# Designing a minibinder for an SMI1/KNR4 family protein

The target is an SMI1/KNR4 family protein from Pseudoduganella lutea.

Target sequence: MNIEEVIRFLGLPAQSREFDEYLTAHGISHRPEFKETPVDDINIEAAGLSLVFDSANIYESMYGTLQEQGSMIFSSLQVYSAANDSGFQQYGGPLPYGLSFESTPMEAMTIFGTPTVKYTFSEEPSYVWHDYNGNTIGVTFLGEEKGISWLELSRAEKEPPEQMDFD

Starting binder sequence: SRLVMIIKIPLGPDRVYVLVDEDGDVDVYVTDDDITVEVEVEDDDDDLVVSVEATAPDGRSFEVTVSKDEVSVTGSDGYVIVYRL

Modelled complex:
Amino acid sequence: MNIEEVIRFLGLPAQSREFDEYLTAHGISHRPEFKETPVDDINIEAAGLSLVFDSANIYESMYGTLQEQGSMIFSSLQVYSAANDSGFQQYGGPLPYGLSFESTPMEAMTIFGTPTVKYTFSEEPSYVWHDYNGNTIGVTFLGEEKGISWLELSRAEKEPPEQMDFD
Amino acid sequence: SRLVMIIKIPLGPDRVYVLVDEDGDVDVYVTDDDITVEVEVEDDDDDLVVSVEATAPDGRSFEVTVSKDEVSVTGSDGYVIVYRL
């Protein structure tokens, strides 16, 4: 299971025939459900991947009209490094866009340009590029001179935010 | 009612969703029960302001302020992100 294969399913419900067959072929039996909360994840800790599903109304509000009807829509892919202390193994395949888990914020800005937003929780800076080739990419680094803790890929949102106090 | 804004804010491996509908009602969802959420509503002369404060178990936090014109996210390090309504 690799990022390039999985991201092709962004925007599809978990019950989409091709997506369901793909997950089954990789030994993934869990499927997201609409519960009291409108979000659910398929966590594949051994692969360093988490598939994030939003309810149809949340997805449509953020990203636009569904191509296929369903209750839970694949909205983003999360990819983990070994250094992320969340119980995930490191993703073993290539990262997109020429990134590596050793990439720093400066190296990522060379690839993507100026981020739409930049923020820090604790010592882990997060950089978000909205609408890079039709996708939003968020990268959380281990520090300003350190590699990637985890990253997230989604389709570009309809209405990206602005940052008022961008350093 | 119809959602007009959704904000997904990561708190480590978890995240907080703040959902704003067309009537200005705010719903909050968290992916981990250990994330503490406090919601306050203030009526400022016909302008309702909803403040959502979320705190992770490790002490990381942010505040989302929903007003009639915008949604702003303020982190503990002083950043401000704005979504226009």

Every structure and outcome here is a computed view of the interface, not a laboratory measurement.

## Candidate 1

The binder with Ile6 to Leu, Tyr79 to Lys and Val82 to Tyr is predicted to keep about the affinity of its parent, the starting design. Leu6 still lies against the target's Ile58 and Met62. Position 79 trades the target's aromatic Tyr119 and Phe121 for Asp167, while Tyr82 retains the backbone hydrogen bond to Glu162. Gains and losses may cancel, and the parent stays.

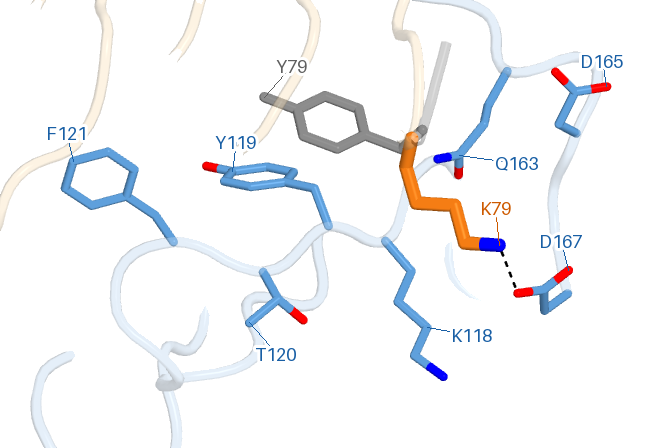
Tyr79 to Lys near the target's Tyr119, Phe121 and Asp167, with the old side chain gray, the new one orange and target residues blue. Each close-up shows one of several predicted models, with close polar atoms joined by dashes; the discussion ignores those that don't recur across predictions.

## Candidate 2

In the model, Leu11 to Ile, Ile81 to Asn and Val82 to Ala render the binder less sticky toward the target. Ile11 preserves contact with the target's Phe121. Polar Asn81, however, gives up Val117, Tyr119, Pro161 and Gln163 for a hydrogen bond to the Lys118 backbone, and the binder's last strand loses backbone bonds to Glu162 and Met164. That loosening plausibly explains the decline.

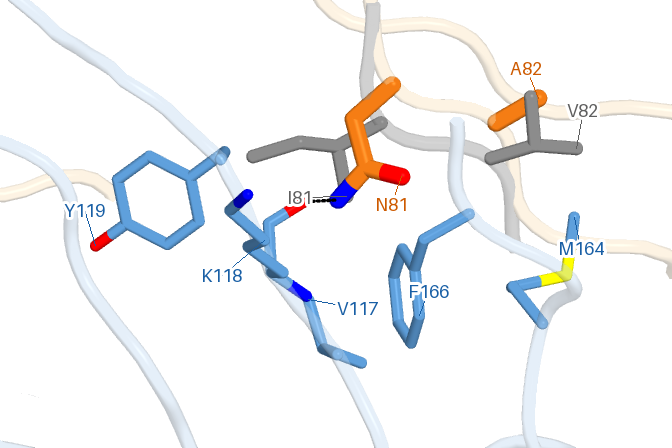
Ile81 to Asn and Val82 to Ala near the target's Lys118 and Met164, with the old binder laid onto the new pose.

## Candidate 3

Relative to the parent, Asp77 to Glu, Val80 to Ala and Ile81 to Arg sharply lower predicted affinity. No reliable binding arrangement emerges. The original residues touch the target's Thr120, Met164 and the largely nonpolar patch around Val117. A charge on that patch may be costly, but the three effects cannot be separated.

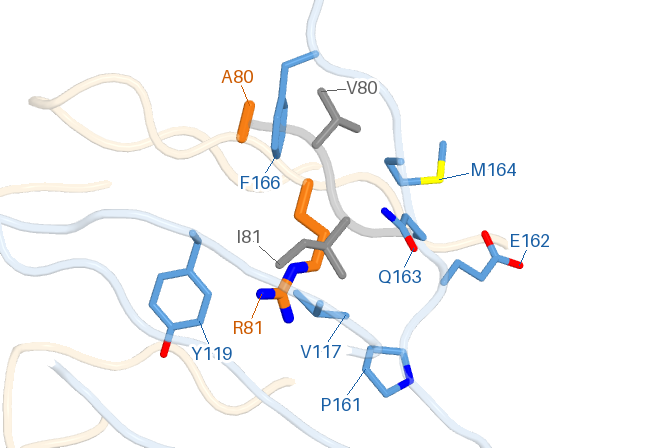
Ile81 to Arg and Val80 to Ala near the target's Val117, Tyr119 and Met164.

## Candidate 4

Following Leu11 to Asp, Ile81 to Thr and Tyr83 to Ala, predicted binding is greatly enhanced. The binder shifts on the target. Thr81 leaves the Val117 patch for Met62 and Glu157, and Ala83 moves from Pro161 to the helical Ser61 and Met62. Asp11 only grazes Phe121, while the binder's Pro13 gains contact with Trp150 and a backbone hydrogen bond to Gln78.

Smaller side chains on the last strand may permit this new seating, although no single mutation can be credited. This candidate becomes the parent.

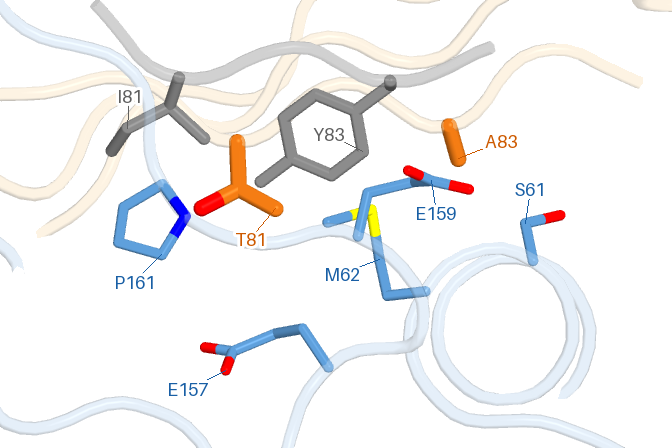
Ile81 to Thr and Tyr83 to Ala near the target's Ser61, Met62 and Glu157, with the old binder laid onto the new pose.

## Candidate 5

The Asp11 to Phe variant is expected to gain affinity. Where aspartate scarcely reaches the target's Phe121, phenylalanine rests against it. An aromatic ring can bury nonpolar surface without the cost of stripping water from a charge, which probably accounts for the gain. This candidate is the new parent, carrying Phe11, Thr81 and Ala83.

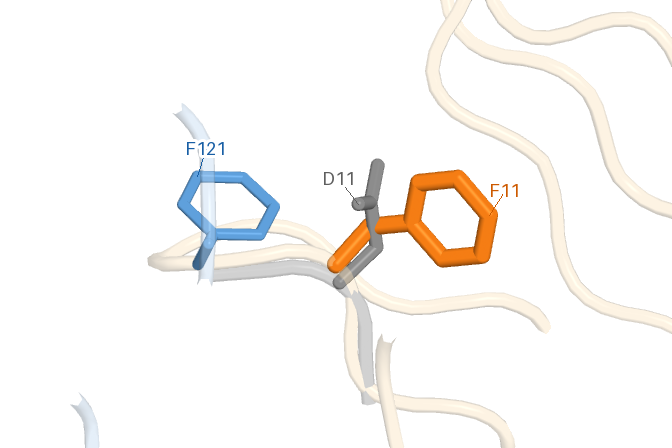
Asp11 to Phe beside the target's Phe121.

## Candidate 6

As modelled, Pro10 to Lys leaves the binder about as sticky as before. Proline has no consistent partner on this first strand, whereas lysine forms a salt bridge with the target's Glu152. Ion pairs often recover little more than the cost of displacing water, which may be the case here. Pro10 stays.

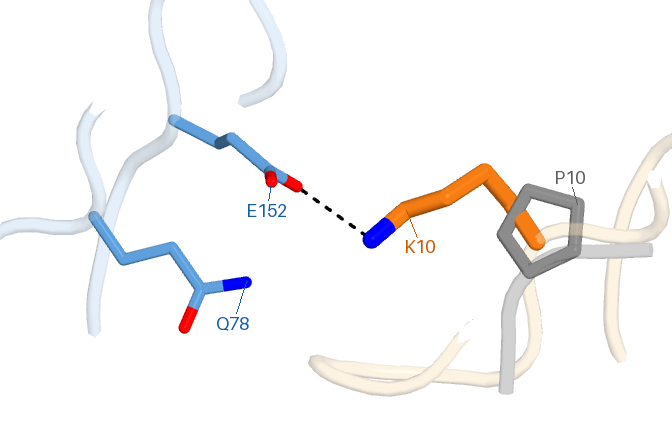
Pro10 to Lys near the target's Gln78 and Glu152.

## Candidate 7

With the parent as the baseline, Thr81 to Arg greatly lowers predicted affinity. Threonine sits against the target's Met62 and Glu157, but arginine finds no lasting partner. The binder shifts, and its Val71 and Val73 lose the target's Glu162 and Met164. The long side chain seems not to fit, despite the nearby acid.

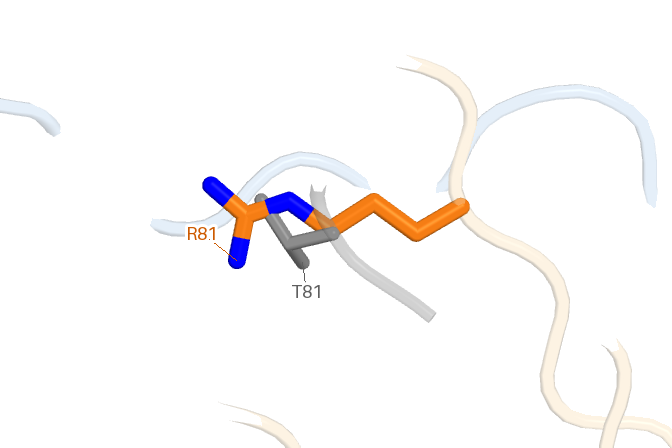
Thr81 to Arg, with the old binder laid onto the new pose and no target residue close enough to draw.

## Candidate 8

After Ala83 to Phe, computed binding is much reduced. Position 83 leaves the target's Ser61 for Val117, Tyr119, Pro161 and Gln163, the patch that Ile81 covers in the starting design. In this shifted pose, the binder's Pro13 loses Gln78 and Trp150. The ring finds nonpolar partners, apparently at the expense of a better overall seating.

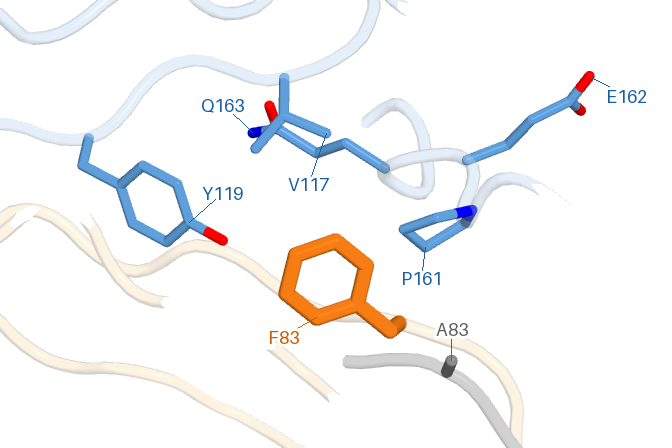
Ala83 to Phe near the target's Val117, Tyr119 and Pro161, with the old binder laid onto the new pose.

## Candidate 9

The Lys8 to Trp variant is predicted to lose much of its affinity. Lysine lies along the target's Met62 and hydrogen-bonds to Tyr63. Tryptophan keeps Met62 and reaches Glu157, but forfeits that bond. The site appears to prefer a flexible chain with a polar tip to a rigid ring.

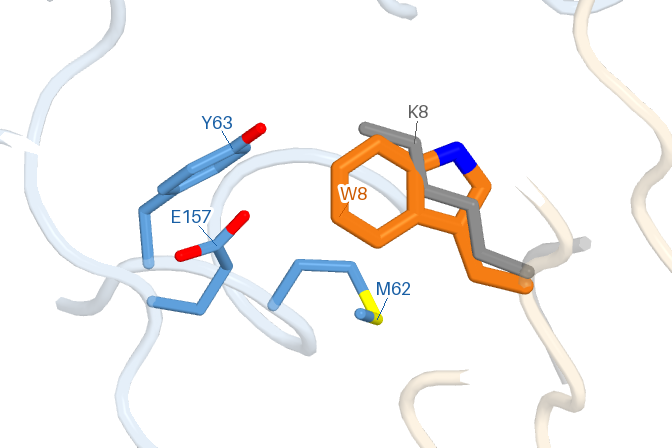
Lys8 to Trp near the target's Met62, Tyr63 and Glu157.

## Candidate 10

In the prediction, Val82 to Tyr makes the binder far less sticky. Valine only brushes the target's Glu159, and tyrosine adds just glancing contacts with Met62 and Glu162, while the binder's Thr81 loses Met62. Candidate 1 tolerates this mutation, but alongside others and before the binder shifts, so the cost may depend on the pose.

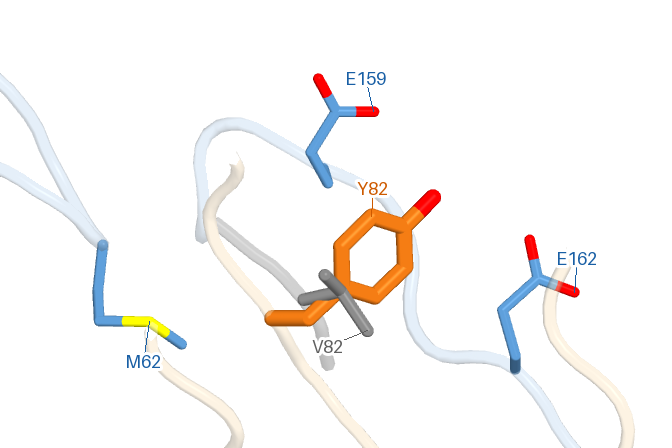
Val82 to Tyr near the target's Met62, Glu159 and Glu162.

## Candidate 11

Compared with the parent, Pro13 to Arg, Thr81 to Arg and Ala83 to Phe steeply lower expected affinity. The binder moves again. Arg13 touches the target's Tyr80 and Trp150 but lacks the bond to Gln78, Arg81 relocates to Pro160 and Pro161, and Phe83 hardly reaches Glu159. The last two mutations are each damaging alone, so Arg13 need not be responsible.

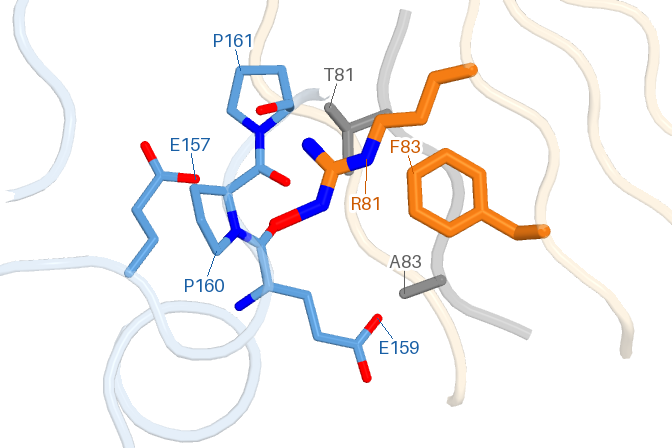
Thr81 to Arg and Ala83 to Phe near the target's Glu159, Pro160 and Pro161, with the old binder laid onto the new pose.

## Candidate 12

Following Leu85 to Ile, predicted binding is essentially unaltered. Both isomers rest on the target's Ser61, suggesting that side-chain branching matters little at the binder's terminus. The parent keeps Leu85.

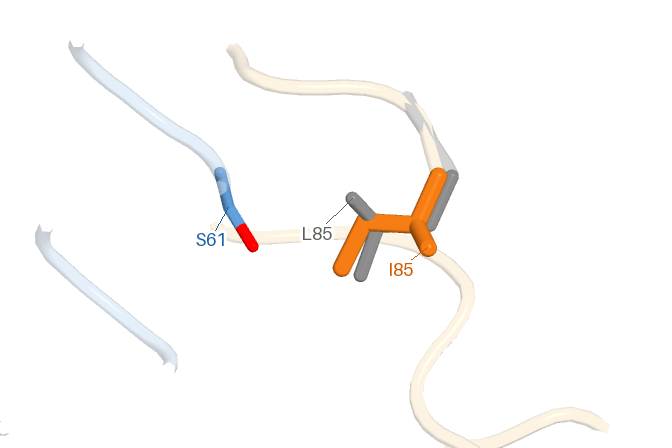
Leu85 to Ile beside the target's Ser61.

## Candidate 13

The Tyr79 to Lys variant is expected to suffer a large loss of affinity. In the parent, this loop tyrosine covers the target's Val117, Tyr119, Val128 and Pro161. Lysine loses Val117 and brings a charge to the remaining three, probably a poor substitute for a broad ring. Its tolerance in candidate 1 may reflect the earlier pose, where Ile81 covers much of this patch.

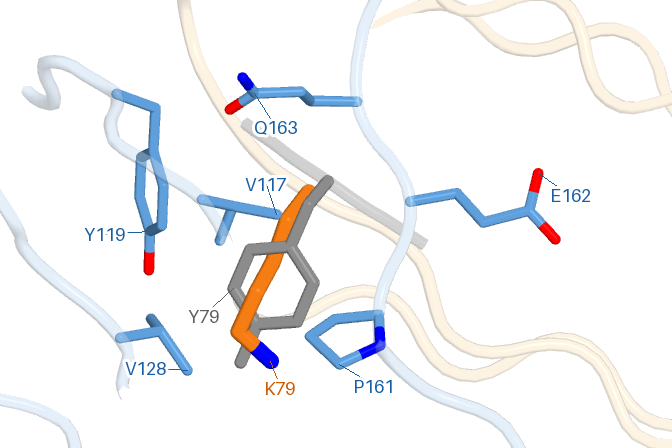
Tyr79 to Lys near the target's Val117, Tyr119, Val128 and Pro161.

## Candidate 14

In the model, Ala83 to Leu renders the binder much less sticky. Leucine keeps the target's Ser61 and adds Met62, Lys158 and Glu159, but the binder's Ile6 loses Ile58 and its Lys8 loses the bond to Tyr63. As with phenylalanine, bulk here seems to disturb more valuable contacts elsewhere.

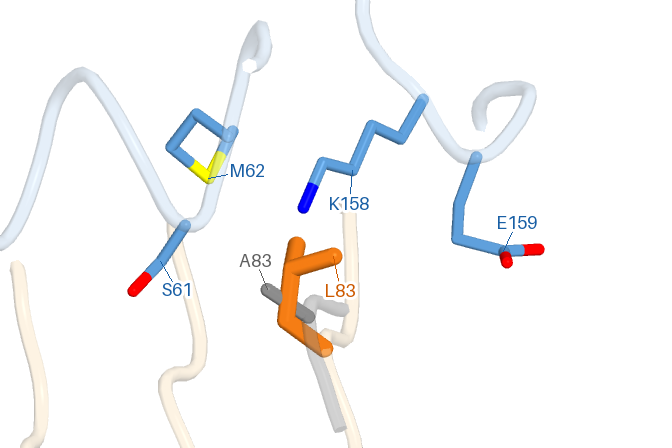
Ala83 to Leu near the target's Ser61, Met62, Lys158 and Glu159.

## Candidate 15

Against the parent, Val82 to Asn drastically lowers predicted affinity, leaving no dependable pose. Valine's faint contact with the target's Glu159 does not explain this. Valine favors β-strands and asparagine does not, so the residue may mainly support the binder's own structure.

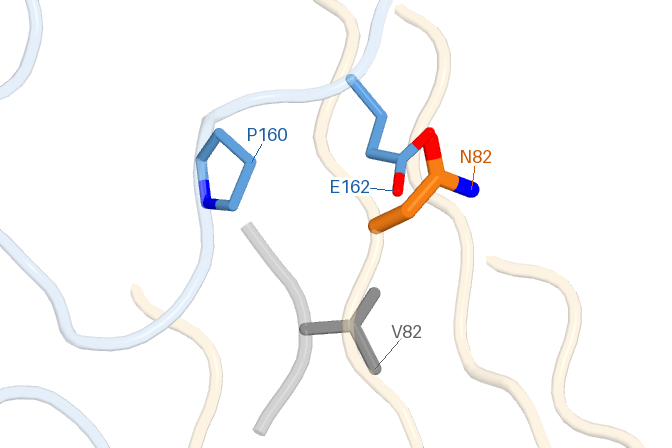
Val82 to Asn near the target's Pro160 and Glu162, with the variant laid onto the parent's pose.

## Candidate 16

With Pro10 to Lys, Val71 to Ser and Leu85 to Ile, computed binding is about unchanged. Lys10 again pairs with the target's Glu152, and Ile85 skims Ser61. Ser71 retains valine's contact with Glu162 and adds a hydrogen bond. Since the other two mutations are neutral alone, serine appears tolerated without being useful. The parent stays.

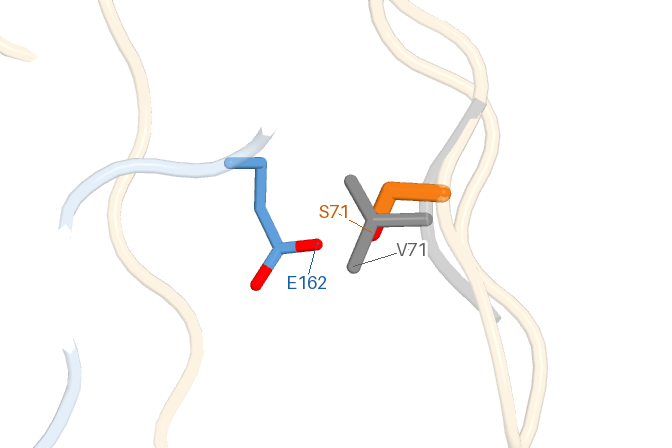
Val71 to Ser beside the target's Glu162.

## Candidate 17

The variant with Pro10 to Lys, Pro13 to Arg and Phe62 to Val is predicted to roughly match the parent's affinity. Lys10 bridges to the target's Glu152, and neither residue at binder position 62 has a stable target partner. Arg13 preserves both the Trp150 contact and the bond to Gln78, which uses the binder's backbone and so need not require proline. None of these mutations is carried forward.

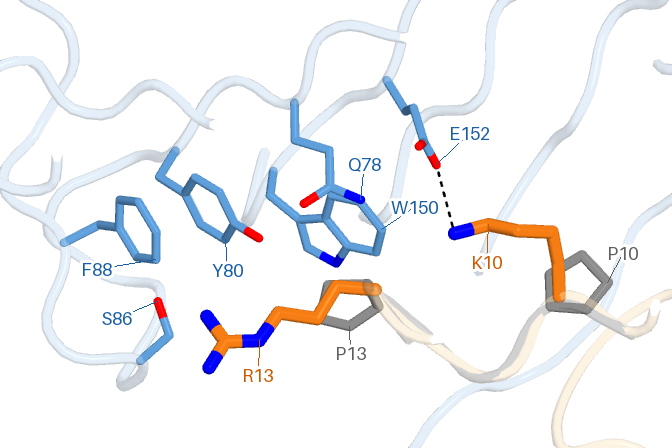
Pro13 to Arg and Pro10 to Lys near the target's Gln78, Trp150 and Glu152.

## Candidate 18

As modelled, Ile6 to Gln, Gly12 to Ser and Arg60 to Gln make the binder far less sticky. No convincing pose is found. In the parent, Ile6 meets the target's Ile58, Gly12 lies near Phe121 and Trp150, and Arg60 leans on Phe121. Lost nonpolar contact or a crowded loop could be responsible, but no mutation is tested alone.

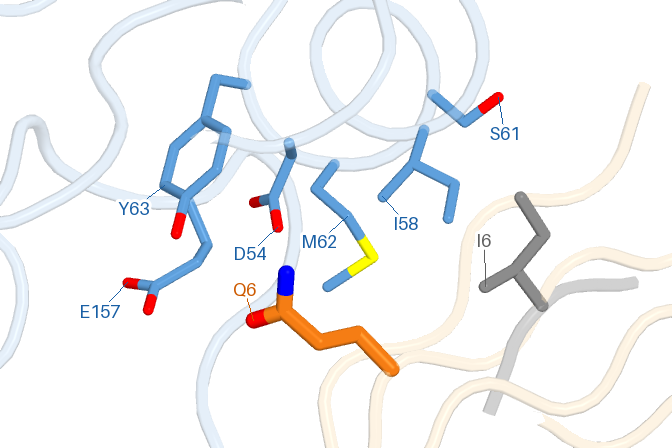
Ile6 to Gln near the target's Ile58 and Met62, with the variant laid onto the parent's pose.

## What the predictions favor

The best design is candidate 5, predicted to bind far better than the start, with a confidently modelled interface. Its net mutations are Leu11 to Phe, Ile81 to Thr and Tyr83 to Ala.

Final binder sequence: SRLVMIIKIPFGPDRVYVLVDEDGDVDVYVTDDDITVEVEVEDDDDDLVVSVEATAPDGRSFEVTVSKDEVSVTGSDGYVTVARL

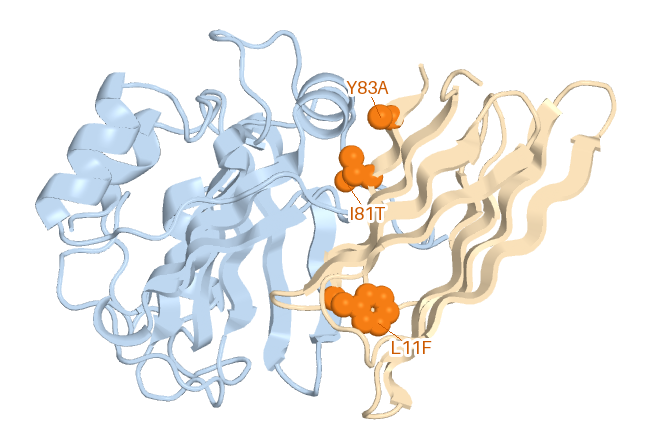
The final complex, with the target pale blue, the binder pale orange and side chains that differ from the start as orange spheres.

The predictions favor aromatic cover at two sites: binder Phe11 on the target's Phe121, and binder Tyr79 on Val117, Tyr119, Val128 and Pro161. Along the target's helix, they favor compact Thr81 against Met62, small Ala83 against Ser61, and flexible Lys8 reaching Tyr63. Valine is preferred at binder position 82, despite making little contact.

Supporting contacts, not tested individually, include binder Ile6 on Ile58, Tyr17 on Val39, Asp54 and Ile58, and backbone hydrogen bonds from Pro13 to Gln78 and Val80 to Glu162. Binder positions 10, 13, 62, 71 and 85 accept the substitutions tried in at least one setting, though new polar bonds at 10 and 71 bring no predicted gain.

In this pose, the predictions argue against bulk at binder positions 81 and 83, charge at 11 or 79, tryptophan at 8, and tyrosine or asparagine at 82. They favor side chains that preserve the seating of the whole binder over those that merely touch more of the target.